Target, a nuclear transport factor 2 family protein from Gemmatimonadota: MRSLPFPQPALAAACLALCAGLGCRAGADSVGLSEAHAAAIRDSVSSALDAFRELGSGPDPAAVAVFYSESPAFRFYENGALRYESAAEVRAALEGLGSGMRITTDYSDIDIEALAPGLALVRSLFESTLRGEGELAFSYGGAMTTVWVHEAAGWRILSGHTSAPVNGPG

Starting nanobody (both chains are numbered sequentially, without an antibody scheme): QVQLVETGGGLVQPGGSLRLSCTASGFSKNYSLMTWYRQAPGKQRELVAVIEKNDGRTNYTDSVRGRFTISRDNTKNMVYLQMNSLKPEDTAVYYCNVILGGSWGQGTQVTVSS

This is the structural model for those sequences.
């Protein structure tokens, strides 16, 4: 609980004041986390991402819905529009894909930024492949940004946004 | 919340053509992937066609490839399914949706009777 109400304005203000003409790197990390703590956050979020990806590639891809926060603050966007307002909507969408249909996603250029205890930003490129019955396969991709929060049951996606490149020949 | 309206279904003879239209509110130009599905009586809903709205790439299930064409008009926020050389096996209720959409419209009935 204490770890989520962030930032600490007094600490941030002191850091800015100390940087007048002298630099602000001696003995302090850039966001108020020690490097050891930031590394631990990155490792634990990386493990959550591995589990998320493994569920999505498994026999029941709808199981990834557990990684989406049930907080009423949850929001997920696509190309500038609200796509999902709840984890229940994410779950329903995955369940509604239909038997014999699946989407698998490869992530690349993954960047995990530890922002605070229990808060991380994950950015990546993605390529999703929709597969259906027979020979139907269709790939699409873009960039993804997600905000992860540490809840009692583990790391969860609180908010996200995906975008696809706008292809010039049009 | 996305609201989907499918139109253009009807009764047609084998070999005939129909053009289905999809209007959606709340998903205007923002979703990348749009789909057509169909559901025949007693069967599960199956994907028929997909289009990426930004670059126009498409794909089809094998049973309709070469006969059906998915297209879009992004200025009107419309997605279409042109269905040619219709067969009795194409008889179904047809639905459009965004990929991974959580809601479905009423669909539009296509009946191909011999």
């Amino acid at each position: 609980m204490r770890s989520l109400p962030f930032p600490q304005p007094a600490l941030a203000a002191a850091c800015l004041a100390l940087c007048a003409g002298l630099g602000c790197r001696a003995g302090a990390d850039s966001v108020g986390l020690s490097e050891a703590h930031a590394a631990a956050i990155r490792d634990s979020v990386s493990s959550a991402l591995d589990a998320f990806r493994e569920l999505g590639s498994g026999p029941d891809p709808a199981a990834v819905a557990v990684f989406y926060s049930e907080s009423p603050a949850f929001r997920f966007y696509e190309n500038g529009a609200l796509r999902y307002e709840s984890a229940a909507e994410v779950r329903a969408a995955l369940e509604g894909l239909g038997s014999g249909m699946r989407i698998t996603t490869d992530y690349s250029d993954i960047d995990i930024e530890a922002l605070a205890p229990g808060l991380a930003l994950v950015r990546s490129l993605f390529e999703s492949t929709l597969r259906g019955e027979g020979e139907l396969a269709f790939s699409y991709g873009g960039a993804m940004t997600t905000v992860w929060v540490h809840e009692a049951a583990g790391w969860r996606i609180l908010s996200g946004h995906t975008s696809a490149p706008v292809n010039g020949p049009g | 919340q996305v609201q989907l309206v499918e139109t253009g279904g009807g009764l047609v003879q084998p070999g005939g053509s129909l053009r289905l239209s999809c209007t959606a509110s709340g998903f205007s130009k923002n979703y990348s992937l749009m789909t057509w599905y169909r559901q025949a009586p007693g069967k599960q809903r199956e994907l028929v066609a997909v289009i990426e709205k930004n670059d126009g790439r498409t794909n089809y299930t094998d049973s309709v490839r070469g006969r059906f064409t998915i297209s879009r008009d992004n200025t009107k926020n419309m997605v279409y399914l042109q269905m040619n050389s219709l067969k009795p096996e194409d008889t179904a209720v047809y639905y459009c949706n965004v990929i991974l959409g959580g809601s479905w419209g009423q669909g539009t009935q296509v009946t191909v009777s011999s």

Every structure and outcome here is computed, and none is a laboratory measurement.

## Round 1: G101→K

Problem: In the binder's CDR3, G101 only grazes target R83 and A93. How does G101→K change predicted affinity?

Solution: It rises, making this variant the baseline, the design to beat. Lysine grazes the same residues, and binder Y31 gains contact with target A81. The contacts offer little explanation.

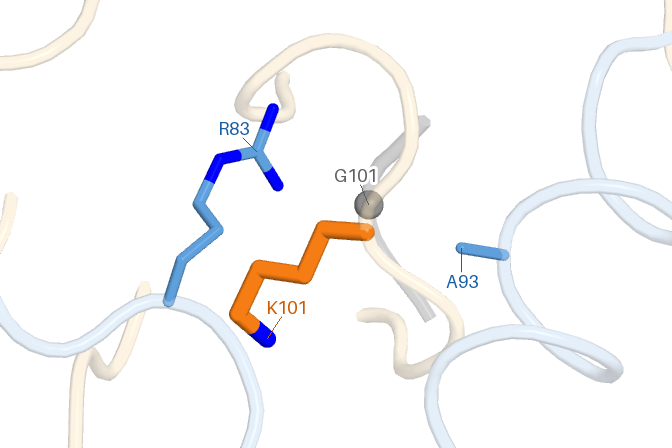
G101→K near target R83 and A93, with the old side chain gray, the new one orange and the target blue. These views use one predicted model apiece and draw its polar contacts as dashes; some don't hold up in repeat predictions, and the text doesn't count them.

## Round 2: R57→Q and K101→M

Problem: Binder R57, in CDR2, rests on target F138 and hydrogen-bonds to the S139 backbone, while K101 makes little contact. Would R57→Q with K101→M be preferred over the baseline?

Solution: No, the baseline is predicted to bind better. Glutamine loses the bond and most of the packing, and methionine stays peripheral. That points to position 57, though neither mutation is isolated.

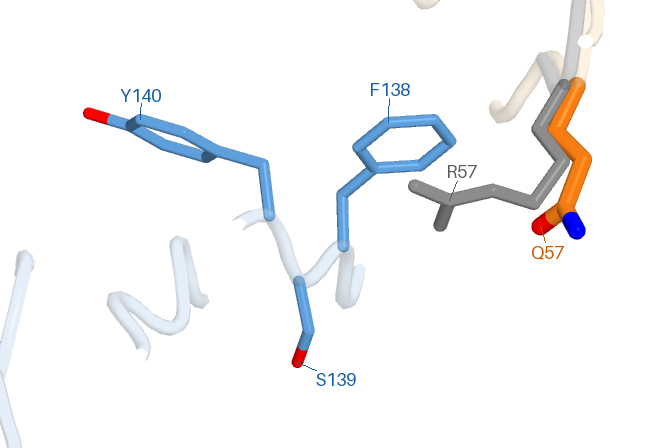
R57→Q beside target F138, S139 and Y140.

## Round 3: L33→R and L100→M

Problem: Binder L33, in CDR1, lies against target F138 and Y140. Binder L100 nestles among target A93, L94, L97 and I103, with backbone hydrogen bonds to R83 and Y84. What happens with L33→R and L100→M?

Solution: Predicted binding drops sharply, and both are discarded. The complex cannot be modelled reliably. Disturbing two hydrophobic patches, one with a charge, is a plausible cause.

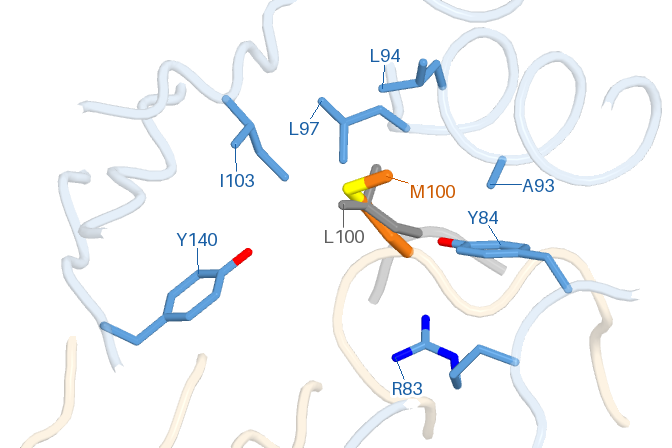
L100→M with target R83, Y84, A93, L94, L97 and I103.

## Round 4: Y31→R

Problem: Binder Y31 contacts target A81 and R83 and hydrogen-bonds to the L82 backbone. How does Y31→R compare with the baseline?

Solution: It probably underperforms, so tyrosine stays. Arginine merely brushes target N79 and V166, while binder N30 and S32 lose bonds to target N79 and E78. The mutation seems to unsettle CDR1.

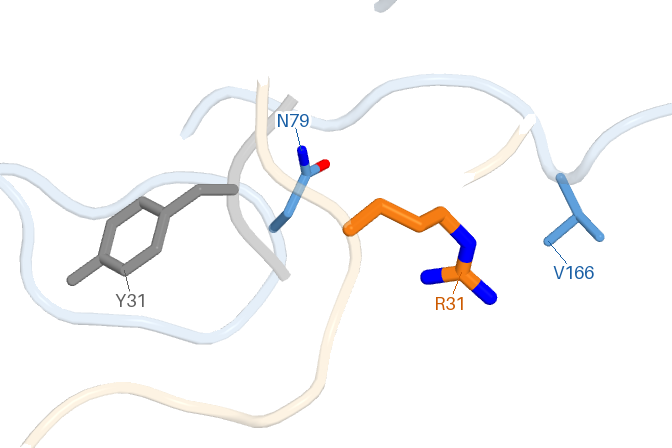
Y31→R near target N79 and V166, with the old binder laid onto the new pose.

## Round 5: T58→R and L100→I

Problem: Binder T58 skims target F138, and L100 fills its hydrophobic pocket. Do T58→R and L100→I gain or lose affinity?

Solution: They lose heavily in the prediction and are dropped. R58 still skims F138. I100 gives up target A93, L94, L97 and the Y84 hydrogen bond, and binder R45 loses its backbone bond to target S99. Isoleucine's earlier branch may fit poorly, though R58 could contribute.

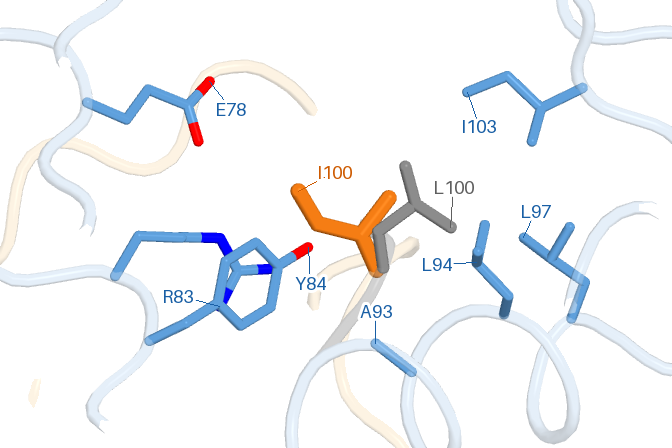
L100→I among target R83, Y84, A93, L94, L97 and I103.

## Round 6: N54→G and G102→R

Problem: Binder N54 lightly touches target A164 to V166, as G102 does the helix at target A92 and A93. What do N54→G and G102→R do to predicted affinity?

Solution: It falls steeply, so neither stays. G54 makes only faint contact. R102 forms a salt bridge with target E89, but binder Y31 and R45 lose their bonds to target L82 and S99, perhaps outweighing it.

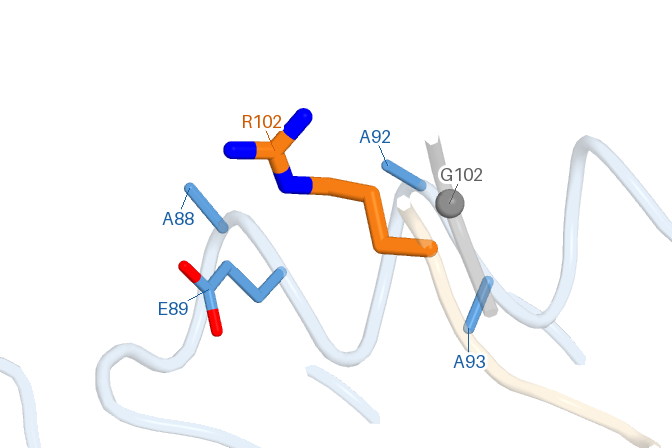
G102→R beside target E89, A92 and A93.

## Round 7: K53→R and G102→P

Problem: Binder K53 has no lasting target contact, and G102 hardly meets the helix. Would K53→R with G102→P be preferred?

Solution: Yes, the pair is predicted to bind better and joins the baseline. R53 also lacks a lasting contact, while P102 settles against target Y84, E89, A92 and A93. Proline may add packing and stiffen CDR3, but its share is not isolated.

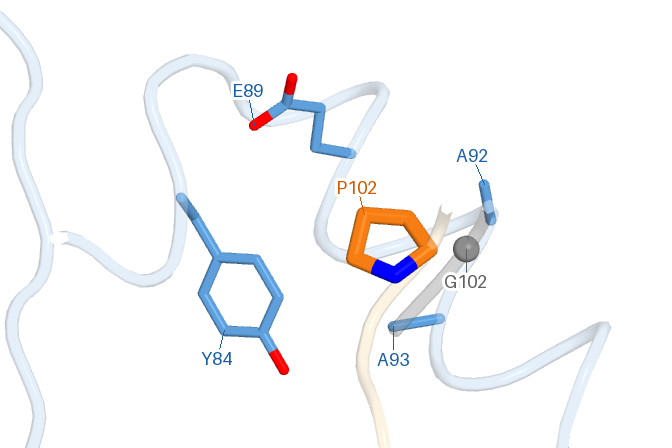
G102→P against target Y84, E89, A92 and A93.

## Round 8: R57→K

Problem: Binder R57 still holds target F138 and the S139 backbone. What happens if we introduce R57→K?

Solution: Predicted binding decreases, so arginine stays. Lysine keeps the charge and the F138 contact but, like glutamine, misses S139. Despite gains at binder S32 and N54, arginine's reach and hydrogen bonding appear to matter here.

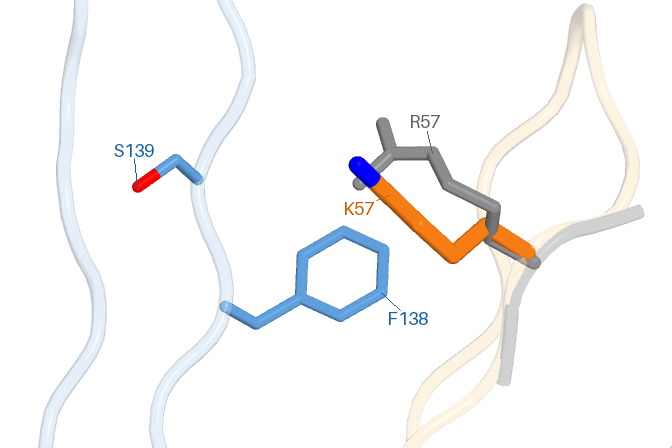
R57→K beside target F138 and S139.

## Round 9: S32→F

Problem: Binder S32 hydrogen-bonds to target E78. How does S32→F measure up?

Solution: It probably matches the baseline and is not adopted. The ring touches target E78, N79, F126, Y140 and T162 to A164. However, serine's bond goes, as do those from binder Y31 and R45, possibly cancelling the benefit.

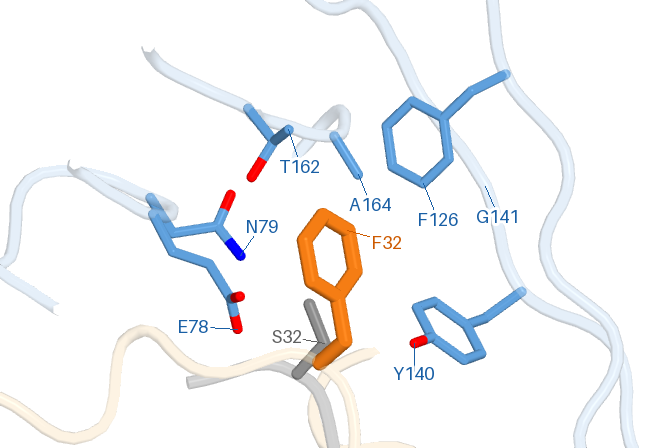
S32→F among target E78, N79, F126, Y140, T162 and A164.

## Round 10: S32→G and P102→R

Problem: Binder S32 bonds to target E78, and P102 sits against target Y84 and the helix. Is affinity gained or lost with S32→G and P102→R?

Solution: The predicted loss is large, and the baseline stands. Glycine forfeits the E78 bond. R102 pairs with target E89 and bonds to the L82 and R83 backbone, while binder Y31 loses those residues. As in round 6, arginine may disturb Y31, though it again has a companion mutation.

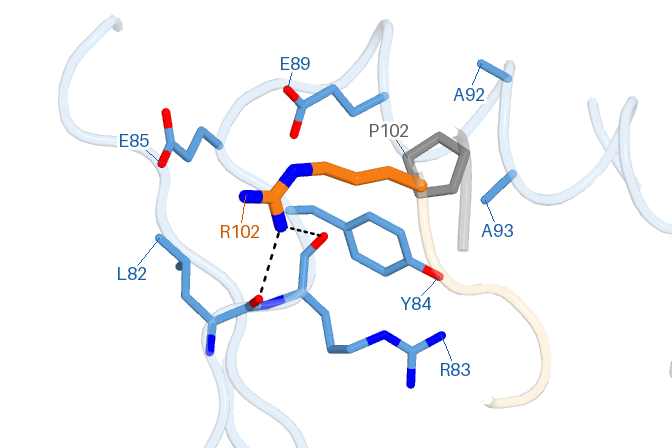
P102→R near target L82, R83, Y84 and E89.

## Round 11: I99→E and L100→F

Problem: Binder I99 leans on target L130 and makes a backbone bond to R83, while L100 occupies its pocket. How do I99→E and L100→F change predicted affinity?

Solution: It plunges, and both are rejected. The pose shifts: E99 scarcely reaches target R83, F100 moves to L130, and like charges approach each other. This hydrophobic site probably resists charge, extra bulk or both.

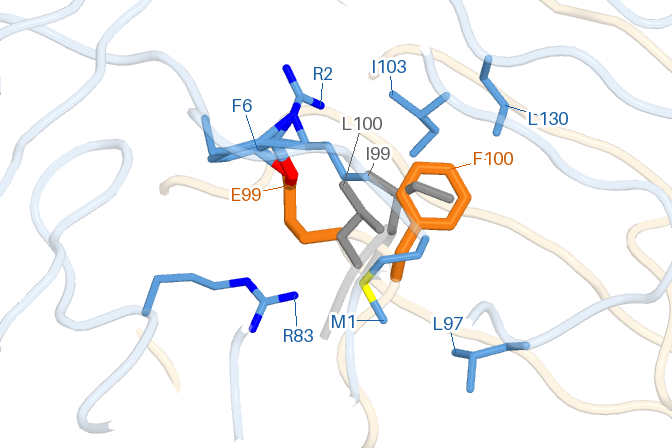
I99→E and L100→F with target R83, L97, I103 and L130.

## Round 12: N30→T and L33→F

Problem: Binder N30 touches target N79 and bonds to it through the backbone, while L33 meets target F138 and Y140. Would N30→T with L33→F be preferred?

Solution: No, neither design is predicted to bind better, so the baseline remains. Both new residues keep the old contacts. Target F138 trades binder E52 and R57 for L47 and I99, which looks like an even exchange.

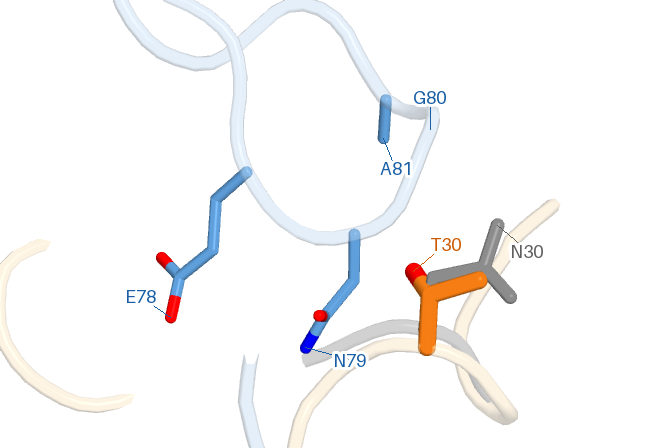
N30→T beside target E78, N79, G80 and A81.

## Round 13: S32→F and K101→S

Problem: Binder S32 bonds to target E78, and K101 grazes target R83 and A93. What happens with S32→F and K101→S together?

Solution: Predicted binding increases, and both are carried forward. F32 packs as in round 9 and adds a backbone bond to E78. Binder R53 now bonds to target N79 and A164, while S101 makes only light contact. Since S32→F alone was neutral, serine seems to tip the balance, perhaps by removing a positive charge near R83.

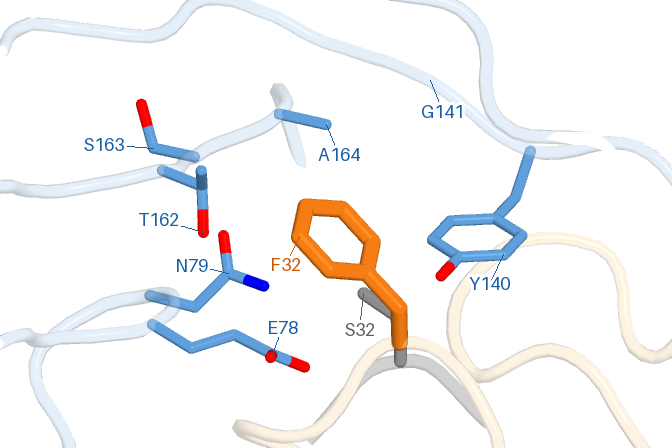
S32→F among target E78, N79, Y140 and T162 to A164.

## Round 14: K29→V

Problem: Binder K29, in CDR1, has no persistent target contact. How does K29→V compare?

Solution: It probably outperforms the baseline and replaces it. Valine makes no lasting contact either, but binder Y31 swaps its packing for a backbone bond to target N79, and F32 reaches target A81. The effect is likely indirect, through loop shape.

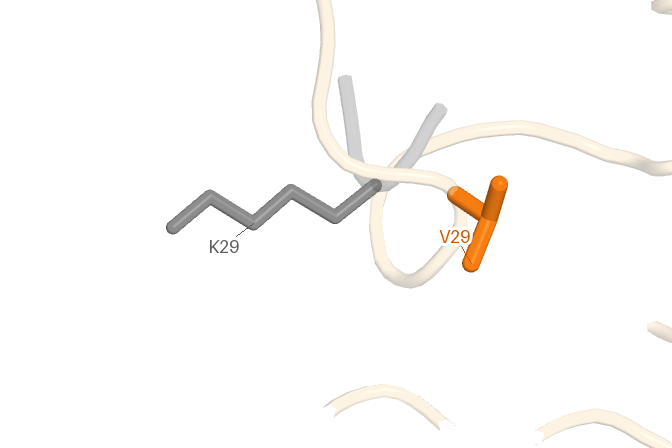
K29→V, with no target residue close enough to draw.

## Round 15: D55→T and S101→D

Problem: Binder D55 brushes target P169 and G170, and S101 now hydrogen-bonds to target R83. Do D55→T and S101→D gain or lose affinity?

Solution: Neither, by prediction, so they are set aside. T55 stays peripheral. D101 forms a salt bridge with R83, but binder V98 loses contact with that arginine, possibly offsetting it.

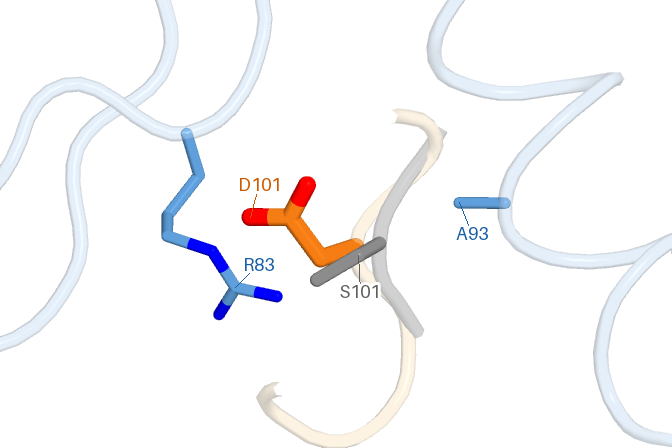
S101→D near target R83 and A93.

## Round 16: S101→E and P102→M

Problem: Binder S101 bonds to target R83, and P102 rests on target Y84 and E89. What do S101→E and P102→M do to predicted affinity?

Solution: It falls, and the baseline holds. E101 pairs with R83, and M102 contacts the helix but leaves Y84. Binder R45, V98 and L100 each lose contact with a target partner, suggesting that longer, more flexible side chains seat CDR3 less well.

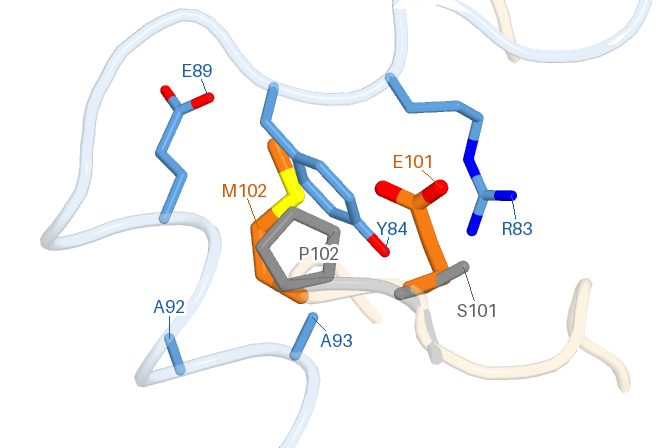
S101→E and P102→M with target R83, Y84, E89, A92 and A93.

## Round 17: E52→H

Problem: Binder E52 only skirts target F138, S139 and G170. Would E52→H be preferred?

Solution: No, predicted binding is about equal, so glutamate stays. Histidine rests against F138 and binder R65 gains a salt bridge to target E135, but binder R53 leaves target Y140. These changes may balance out.

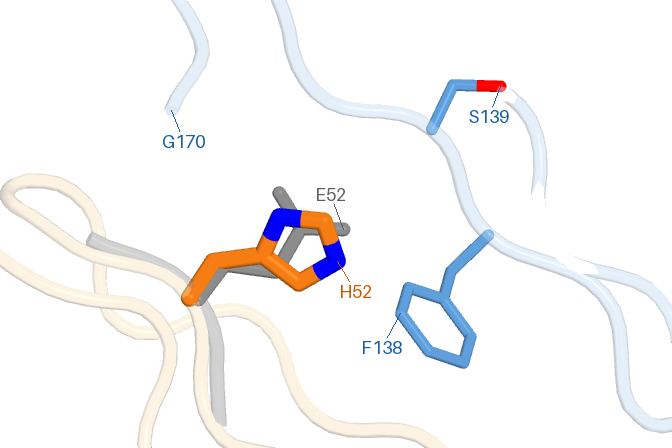
E52→H near target F138, S139 and G170.

## What this target wants

The best design comes from round 14. It carries K29→V, S32→F, K53→R, G101→S and G102→P, and is predicted to bind far better than the start: QVQLVETGGGLVQPGGSLRLSCTASGFSVNYFLMTWYRQAPGKQRELVAVIERNDGRTNYTDSVRGRFTISRDNTKNMVYLQMNSLKPEDTAVYYCNVILSPSWGQGTQVTVSS

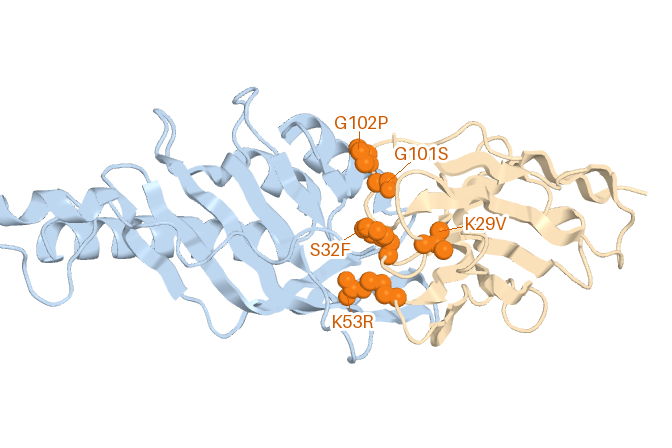
The final complex, with the target pale blue, the binder pale orange and side chains that differ from the start as orange spheres.

The predictions favor a hydrophobic CDR3 anchor. Binder I99 and L100 make backbone bonds to the target strand at R83 and Y84, with leucine fitted against target A93, L94 and L97. A small polar residue at binder 101 and proline at 102 suit the adjoining surface.

The target patch around L136, F138 and Y140 takes hydrophobic partners, here binder L33, L47 and V50. Near target E78 and N79, the models favor binder Y31 and F32, supported by valine at 29. Binder R53 ends up in a salt bridge with target E78, and arginine beats lysine at binder 57. Binder Y37, R45 and N59 add bonds to the target backbone.

The predictions discourage arginine at binder 31. Every variant that replaced L100 or put arginine at 102 also fared far worse, though each carried a second mutation. New salt bridges to target R83 or E89 never came with a predicted gain, so avoid trading packing and backbone bonds for them.